Side-chain substitutions in a nanobody designed against an ArsR family transcriptional regulator

The target was an ArsR family transcriptional regulator from bacteria, modelled with this sequence: MSKEEKIMTLHPQGKAGVNILKRRYDFIKDFFLKIVQEHGTITFEKLGDMAVDQLTESFDGKVLWYIVTVKLDLEVRGIIERIPKTSPHQLRMKN

The starting nanobody, numbered sequentially along its chain, was: EVQLQASGGGLVQAGGSLRLSCAASGSILGMLPMAWYRQSPGKERELVAKSFDGNTEYADSVKGRFTISNDAAKNTVDLQMNSLKPEDTAVYYCNALVYYRSGGDLRAEDVWGQGTQVTVSS

Computed backbone of the complex, before any changes:
């Protein structure tokens, strides 16, 4: 019988990503993009805190690890971008 | 500042075993993926084993002989190396994506440990 579908995430600088369950990837990605779109710009820490607050009871994985892993993937895929030289680290949708 | 510290290398006879260990220093929220790489003289660094979210990957040359394991409570990753061959002689490096909070920021860094020498004599 087939295993649950997985997706290989992308990592900056051509390094190998990780092969995670696609349902976990999709869930975190949908949350991530909803929040970024709603805010226009948001610090990565605030997004992480919102994810912990909203997802810990419903998500069957370590929320912050997936948030970090998916954030790197979405940046490499050109879906989101870091606003250069911001501290704290700020994110927005890439046009 | 987060550092990874690798230990457990040494000299061993062919067919022997060694256990490498890698620990994160500092206050961290976690580290995944965790990996071991090795580099032989005159060659590029190559992936040996990677662990992420209950999954493992191994280089074909070490499958069945090496086992990667992690302890999230201790923030360590270990590499059990059995049935060692002279071809396994290399400097072994641990690597992890480490995430932590600093200065009101959530950070994720790709961190490398200092290498530990493994020498397998024939």
């Amino acid at each position: 019988m087939s295993k649950e579908e997985k997706i290989m995430t992308l990592h900056p600088q051509g390094k190998a990503g990780v092969n995670i369950l696609k349902r976990r990837y999709d869930f975190i990605k949908d949350f991530f993009l909803k929040i970024v779109q709603e805010h226009g710009t948001i610090t990565f820490e605030k997004l992480g805190d919102m994810a912990v607050d909203q997802l810990t009871e419903s998500f069957d994985g370590k929320v912050l690890w997936y948030i970090v892993t998916v954030k790197l993937d979405l940046e490499v895929r050109g879906i989101i971008e870091r606003i250069p030289k911001t501290s704290p680290h700020q994110l927005r949708m890439k046009n | 500042e987060v550092q990874l510290q690798a230990s457990g290398g040494g000299l061993v006879q062919a067919g022997g075993s060694l256990r490498l260990s890698c620990a994160a220093s500092g206050s961290i929220l976690g580290m995944l993926p965790m990996a071991w790489y090795r580099q032989s003289p005159g060659k590029e660094r190559e992936l040996v084993a990677k662990s992420f979210d209950g999954n493992t990957e191994y280089a074909d040359s070490v499958k069945g002989r090496f086992t990667i394991s992690n302890d999230a409570a201790k923030n360590t990753v270990d590499l059990q190396m059995n049935s060692l061959k002279p071809e396994d002689t290399a400097v072994y490096y641990c690597n992890a994506l480490v995430y932590y909070r600093s200065g009101g920021d959530l950070r994720a860094e790709d961190v490398w440990g200092q290498g530990t020498q493994v020498t397998v004599s024939s």

All structures and binding effects described here were predicted by computation, and none was measured experimentally.

1. As long as D110M was included, the binder was predicted to underperform the running best, at this point the starting design. Asp110, in the binder's CDR3, had rested against target Lys15 and formed a salt bridge with it. The mutant could not be placed reliably on the target, possibly because neutral methionine cannot preserve that charge pairing.

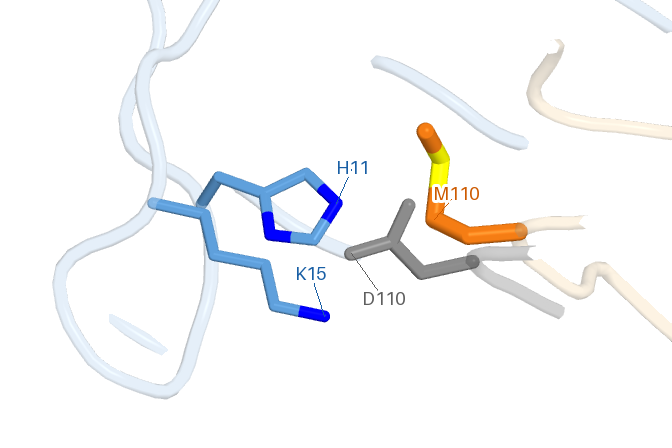
D110M near target His11 and Lys15, with the old side chain in gray, the new one in orange and target residues in blue. The close-ups each come from a single predicted structure, whose polar contacts are dashed; the discussion ignores those that don't recur across predictions.

2. Put simply, R101D made the modelled binder stick less tightly than the running best. Arg101 of CDR3 had formed salt bridges with target Glu45 and Asp49. No dependable binding arrangement emerged with aspartate, whose negative charge would presumably be repelled by this acidic patch.

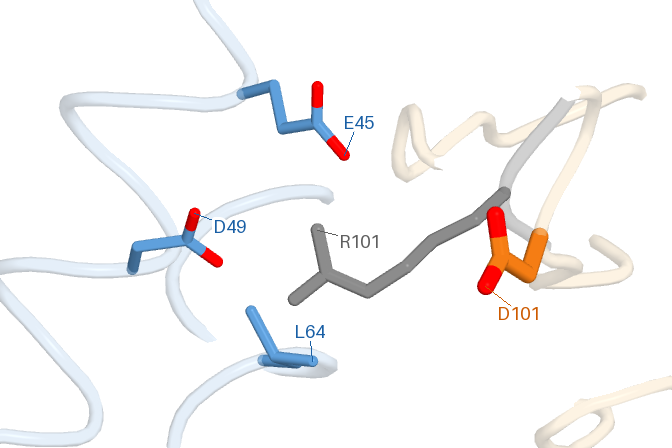
R101D laid onto the earlier design's pose, beside target Glu45, Asp49 and Leu64.

3. The K50S mutant's predicted affinity probably stayed level with the running best. Lys50 of CDR2 had hydrogen-bonded to the backbone of target Ala16 and Gly17, whereas the shorter serine made no lasting contact. Those bonds apparently brought little net benefit, but serine offered no advantage and lysine was retained.

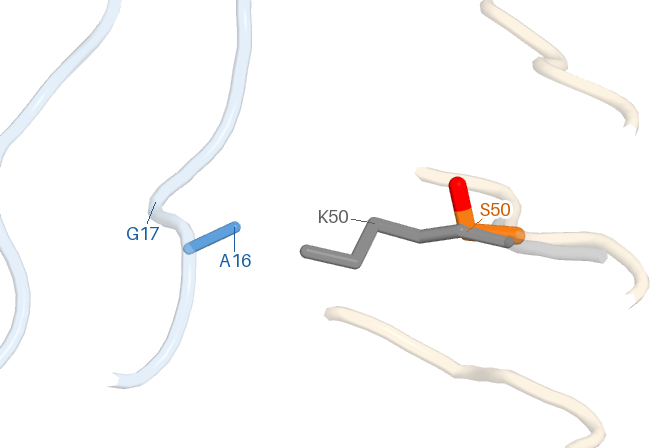
K50S beside target Ala16 and Gly17.

4. With L106R in place, the binder was expected to fall short of the running best. Leu106 of CDR3 had lain against target Phe44 and Glu45, and the mutant's position on the target was uncertain. Although arginine might in principle pair with the glutamate, the result suggested that nonpolar packing mattered more here.

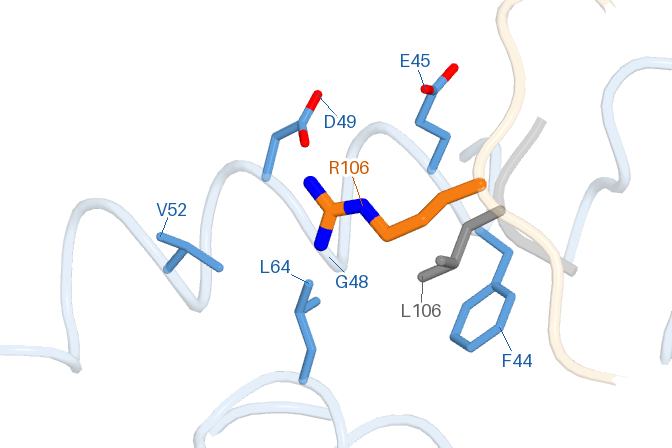
L106R superimposed on the earlier design's pose, with target residues including Phe44, Glu45, Asp49 and Leu64.

5. In short, R101V loosened the predicted hold on the target relative to the running best. Valine could not reproduce the salt bridges from binder Arg101 to target Glu45 and Asp49, and no convincing complex was obtained. Because valine is uncharged, repulsion alone seemed insufficient to explain the results at this position.

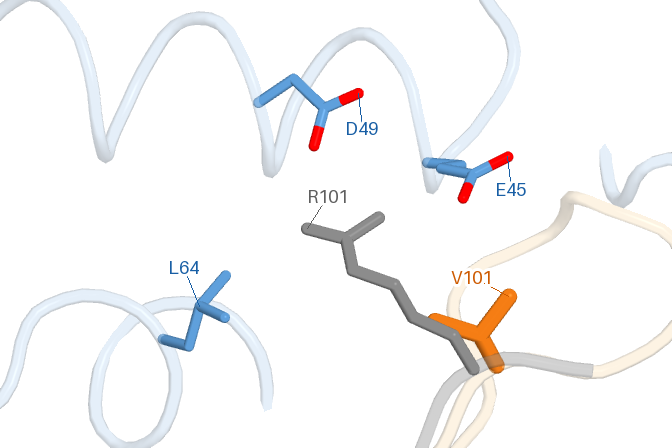
R101V laid onto the earlier design's pose, near target Glu45, Asp49 and Leu64.

6. The L32F mutant's computed affinity probably sank below that of the running best. Leu32 of CDR1 had packed against target Trp65 and hydrogen-bonded to it through the binder backbone. The mutant had no well-defined placement, so the cause remained unclear, although a rigid phenyl ring may have been too bulky for the site.

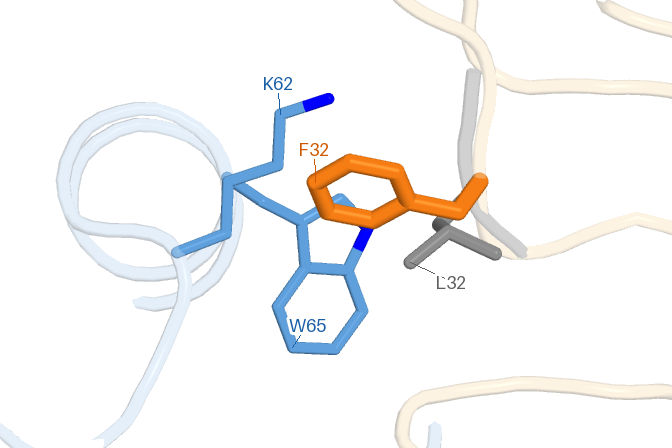
L32F overlaid on the earlier design's pose, beside target Lys62 and Trp65.

7. As long as it carried N55G, the binder was predicted to track the running best closely. Asn55 of CDR2 had only grazed target Lys6, and glycine made no persistent contact. A hydrogen bond from the backbone of binder Asp105 to target Glu45 also disappeared. Neither interaction seemed important, and the substitution was not kept.

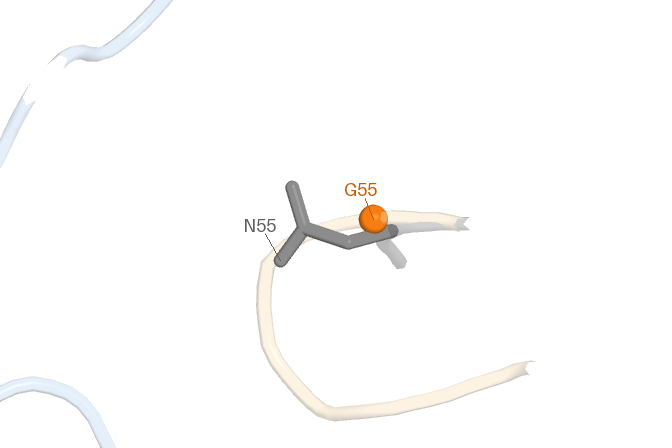
N55G with the old binder laid onto the new pose and no target residue near enough to be drawn.

8. Put simply, L32I made the modelled binder stick far more tightly, and this mutant became the running best. Isoleucine packed against target Val68 as well as Trp65, while the backbone hydrogen bond to Trp65 passed from binder residue 32 to Met31. Elsewhere, binder Leu97 gained contact with target His11, and binder Asp105 gained a hydrogen bond to target His89 while losing its backbone bond to Glu45. Since isoleucine and leucine are isomers, the benefit probably came from shape, with branching nearer the backbone suiting this helical surface.

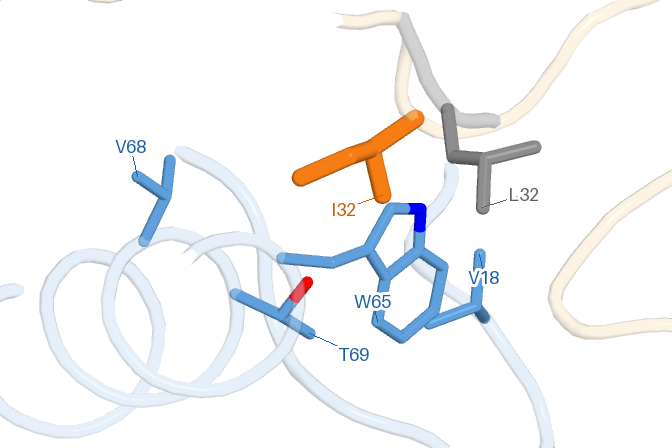
L32I among target Val18, Trp65, Val68 and Thr69.

9. The P33Y mutant's predicted affinity rose far above the running best, and the substitution was carried forward with L32I. Tyrosine at this CDR1 position lay against target Val18, as proline had. Binder Ile32 gained a backbone hydrogen bond to target Trp65, and binder Ala108 came against target Leu72. The aromatic ring may have covered the valine better, or removing proline's constraint may have let the loop settle.

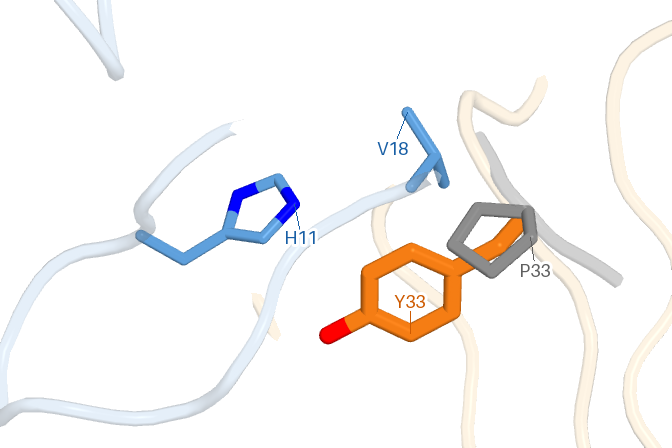
P33Y beside target His11 and Val18.

10. With Y33K included, the binder was expected to underperform the running best by a wide margin. Lysine kept the contact with target Val18 and added a hydrogen bond to the backbone of target Ala16. However, binder Lys50 lost its bond to target Gly17, and binder Ala108 parted from target Leu72. A flexible, charged chain was apparently a poor replacement for the ring, despite the new bond.

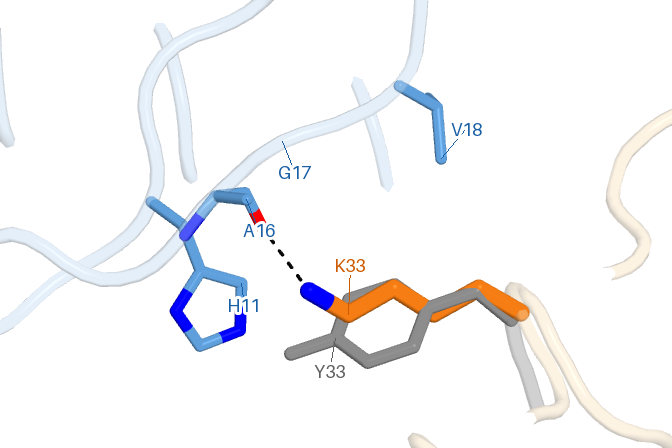
Y33K with target His11, Ala16, Gly17 and Val18.

11. In plain terms, R101L left the binder with a far weaker predicted grip than the running best. Without the salt bridges from CDR3 to target Glu45 and Asp49, no trustworthy binding geometry was found. Aspartate, valine and leucine had now all fared worse than arginine, suggesting that this patch called for a long, positively charged side chain.

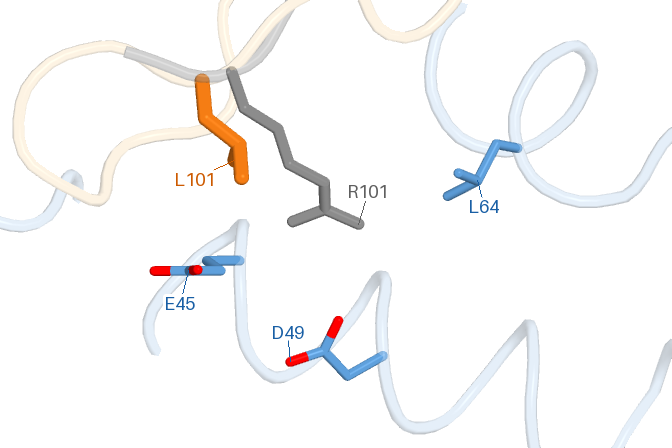
R101L near target Glu45, Asp49 and Leu64.

12. The F52Y mutant's computed affinity probably rose above the running best, which it replaced. The CDR2 ring still lay against target Val18 and Asn19, and tyrosine added a hydrogen bond to the Asn19 backbone. Meanwhile, binder Asp53 lost its salt bridge with target Arg24 and its packing against target Tyr66. Adding a hydroxyl beside the target strand while preserving the ring appeared to outweigh those losses.

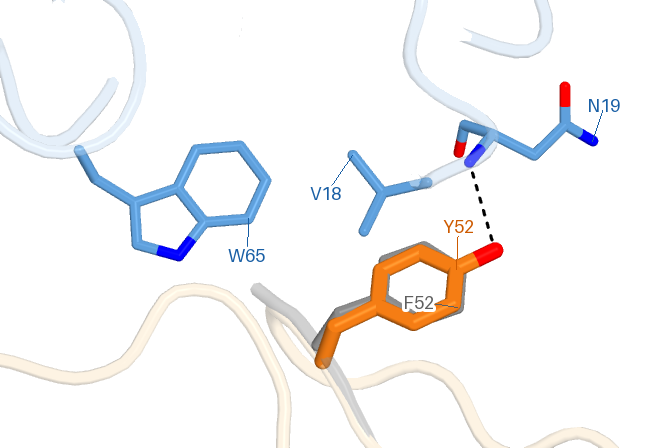
F52Y beside target Val18, Asn19 and Trp65.

13. As long as D53F was present, the binder was predicted to lag far behind the running best. Asp53 of CDR2 had touched target Trp65 and hydrogen-bonded to target Tyr66; phenylalanine packed against both but could not make the bond. Binder Asp110 gained packing against target Lys15, but binder Leu97 left target Leu72, and binder Asp105 lost a hydrogen bond to target His89. A small polar residue seemed to suit these aromatic neighbours better than another ring, which may have shifted the wider interface.

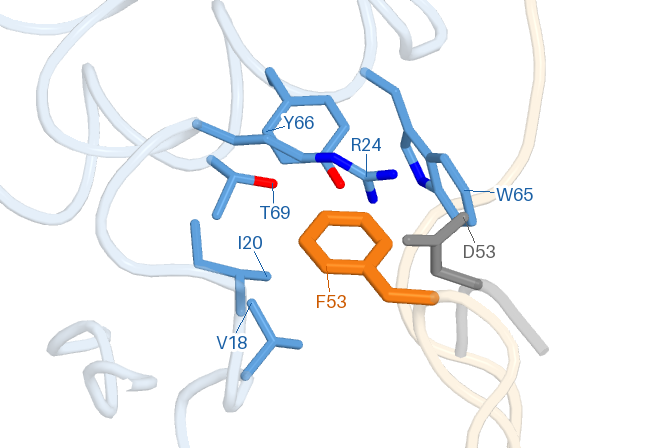
D53F among target residues including Arg24, Trp65, Tyr66 and Thr69.

14. Put simply, L106G made the modelled binder stick far less tightly than the running best. Where the CDR3 leucine had packed against target Phe44 and Glu45, glycine merely brushed them and His89. Binder Asp105 also exchanged a hydrogen bond to target His89 for simple packing. Together with L106R, this pointed to a need for nonpolar bulk, although glycine may also have loosened the loop.

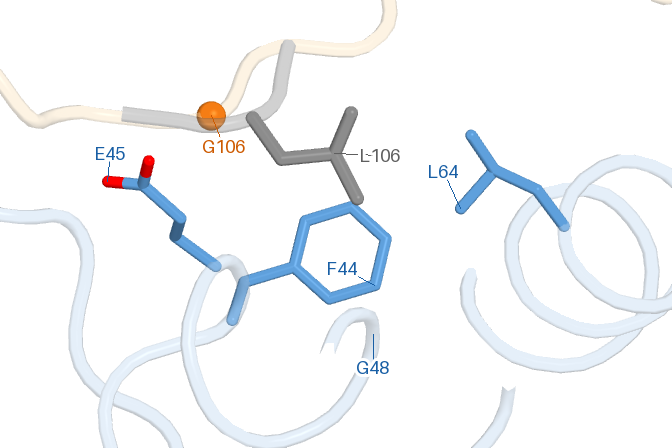
L106G with target Phe44, Glu45, Gly48 and Leu64.

15. The D105M mutant's predicted affinity probably fell below that of the running best. Asp105 of CDR3 had rested on target Pro88 and hydrogen-bonded to both the backbone and side chain of target His89. Methionine preserved only the proline contact, implying that this target loop favored a partner able to form those bonds.

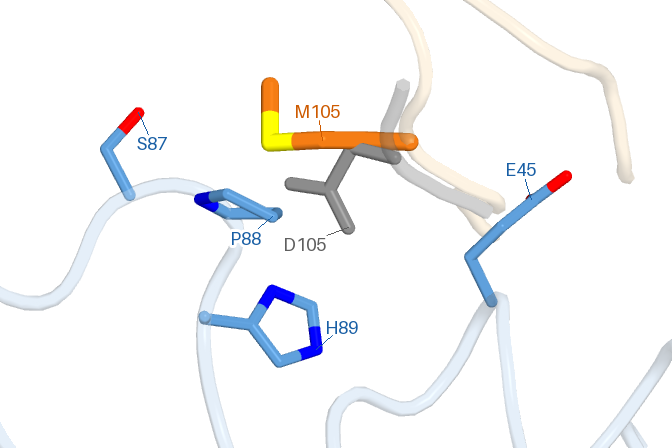
D105M near target Glu45, Ser87, Pro88 and His89.

16. With the reversion I32L, the binder was expected to underperform the running best. Leucine kept the CDR1 backbone hydrogen bond to target Trp65 and the contact with Val68, but its other packing moved from Trp65 to Thr69. Binder Leu106 gained contact with target Leu64, while binder Asp105 lost a hydrogen bond to target His89. The preference for isoleucine thus persisted alongside the two new tyrosines, perhaps because it engaged Trp65 and Val68 together.

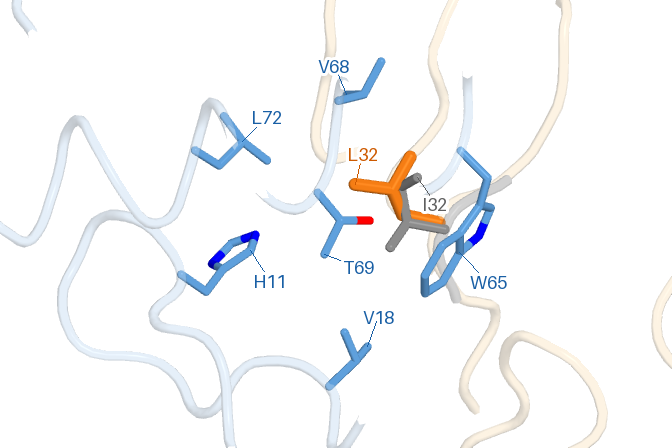
I32L among target residues including Trp65, Val68, Thr69 and Leu72.

The best design overall combined L32I, P33Y and F52Y and was predicted to bind far better than the starting nanobody, with a confidently modelled interface. Its sequence was: EVQLQASGGGLVQAGGSLRLSCAASGSILGMIYMAWYRQSPGKERELVAKSYDGNTEYADSVKGRFTISNDAAKNTVDLQMNSLKPEDTAVYYCNALVYYRSGGDLRAEDVWGQGTQVTVSS

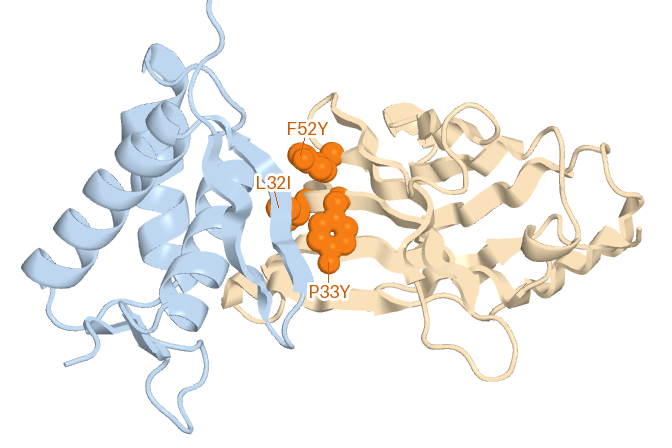
The whole final complex, with the target in pale blue, the binder in pale orange and side chains that differ from the start as orange spheres.

Taken together, the predictions favored closely fitted nonpolar side chains supported by specific polar contacts. In CDR1, they preferred Ile32 against target Trp65 and Val68, and Tyr33 against target His11 and Val18. In CDR2, they preferred Tyr52, which combined ring packing with a bond to the target Asn19 backbone, and the small, polar Asp53 beside target Tyr66. In CDR3, they favored complementary charges, with Arg101 facing target Glu45 and Asp49 and Asp110 facing target Lys15, along with hydrogen-bonding Asp105 at target His89 and nonpolar Leu106 at target Phe44. Binder Met31, Leu97, Tyr99 and Ala108 also contacted the target but were never varied, while the substitutions tried at binder positions 50 and 55 made little difference.

The models disfavored removing the charge at binder position 101 or 110, replacing the aspartate at 53 or 105 with a hydrophobic residue, placing lysine at 33, and putting arginine or glycine at 106. At position 32, hydrophobicity alone appeared insufficient: the predictions favored leucine over phenylalanine, and isoleucine over leucine.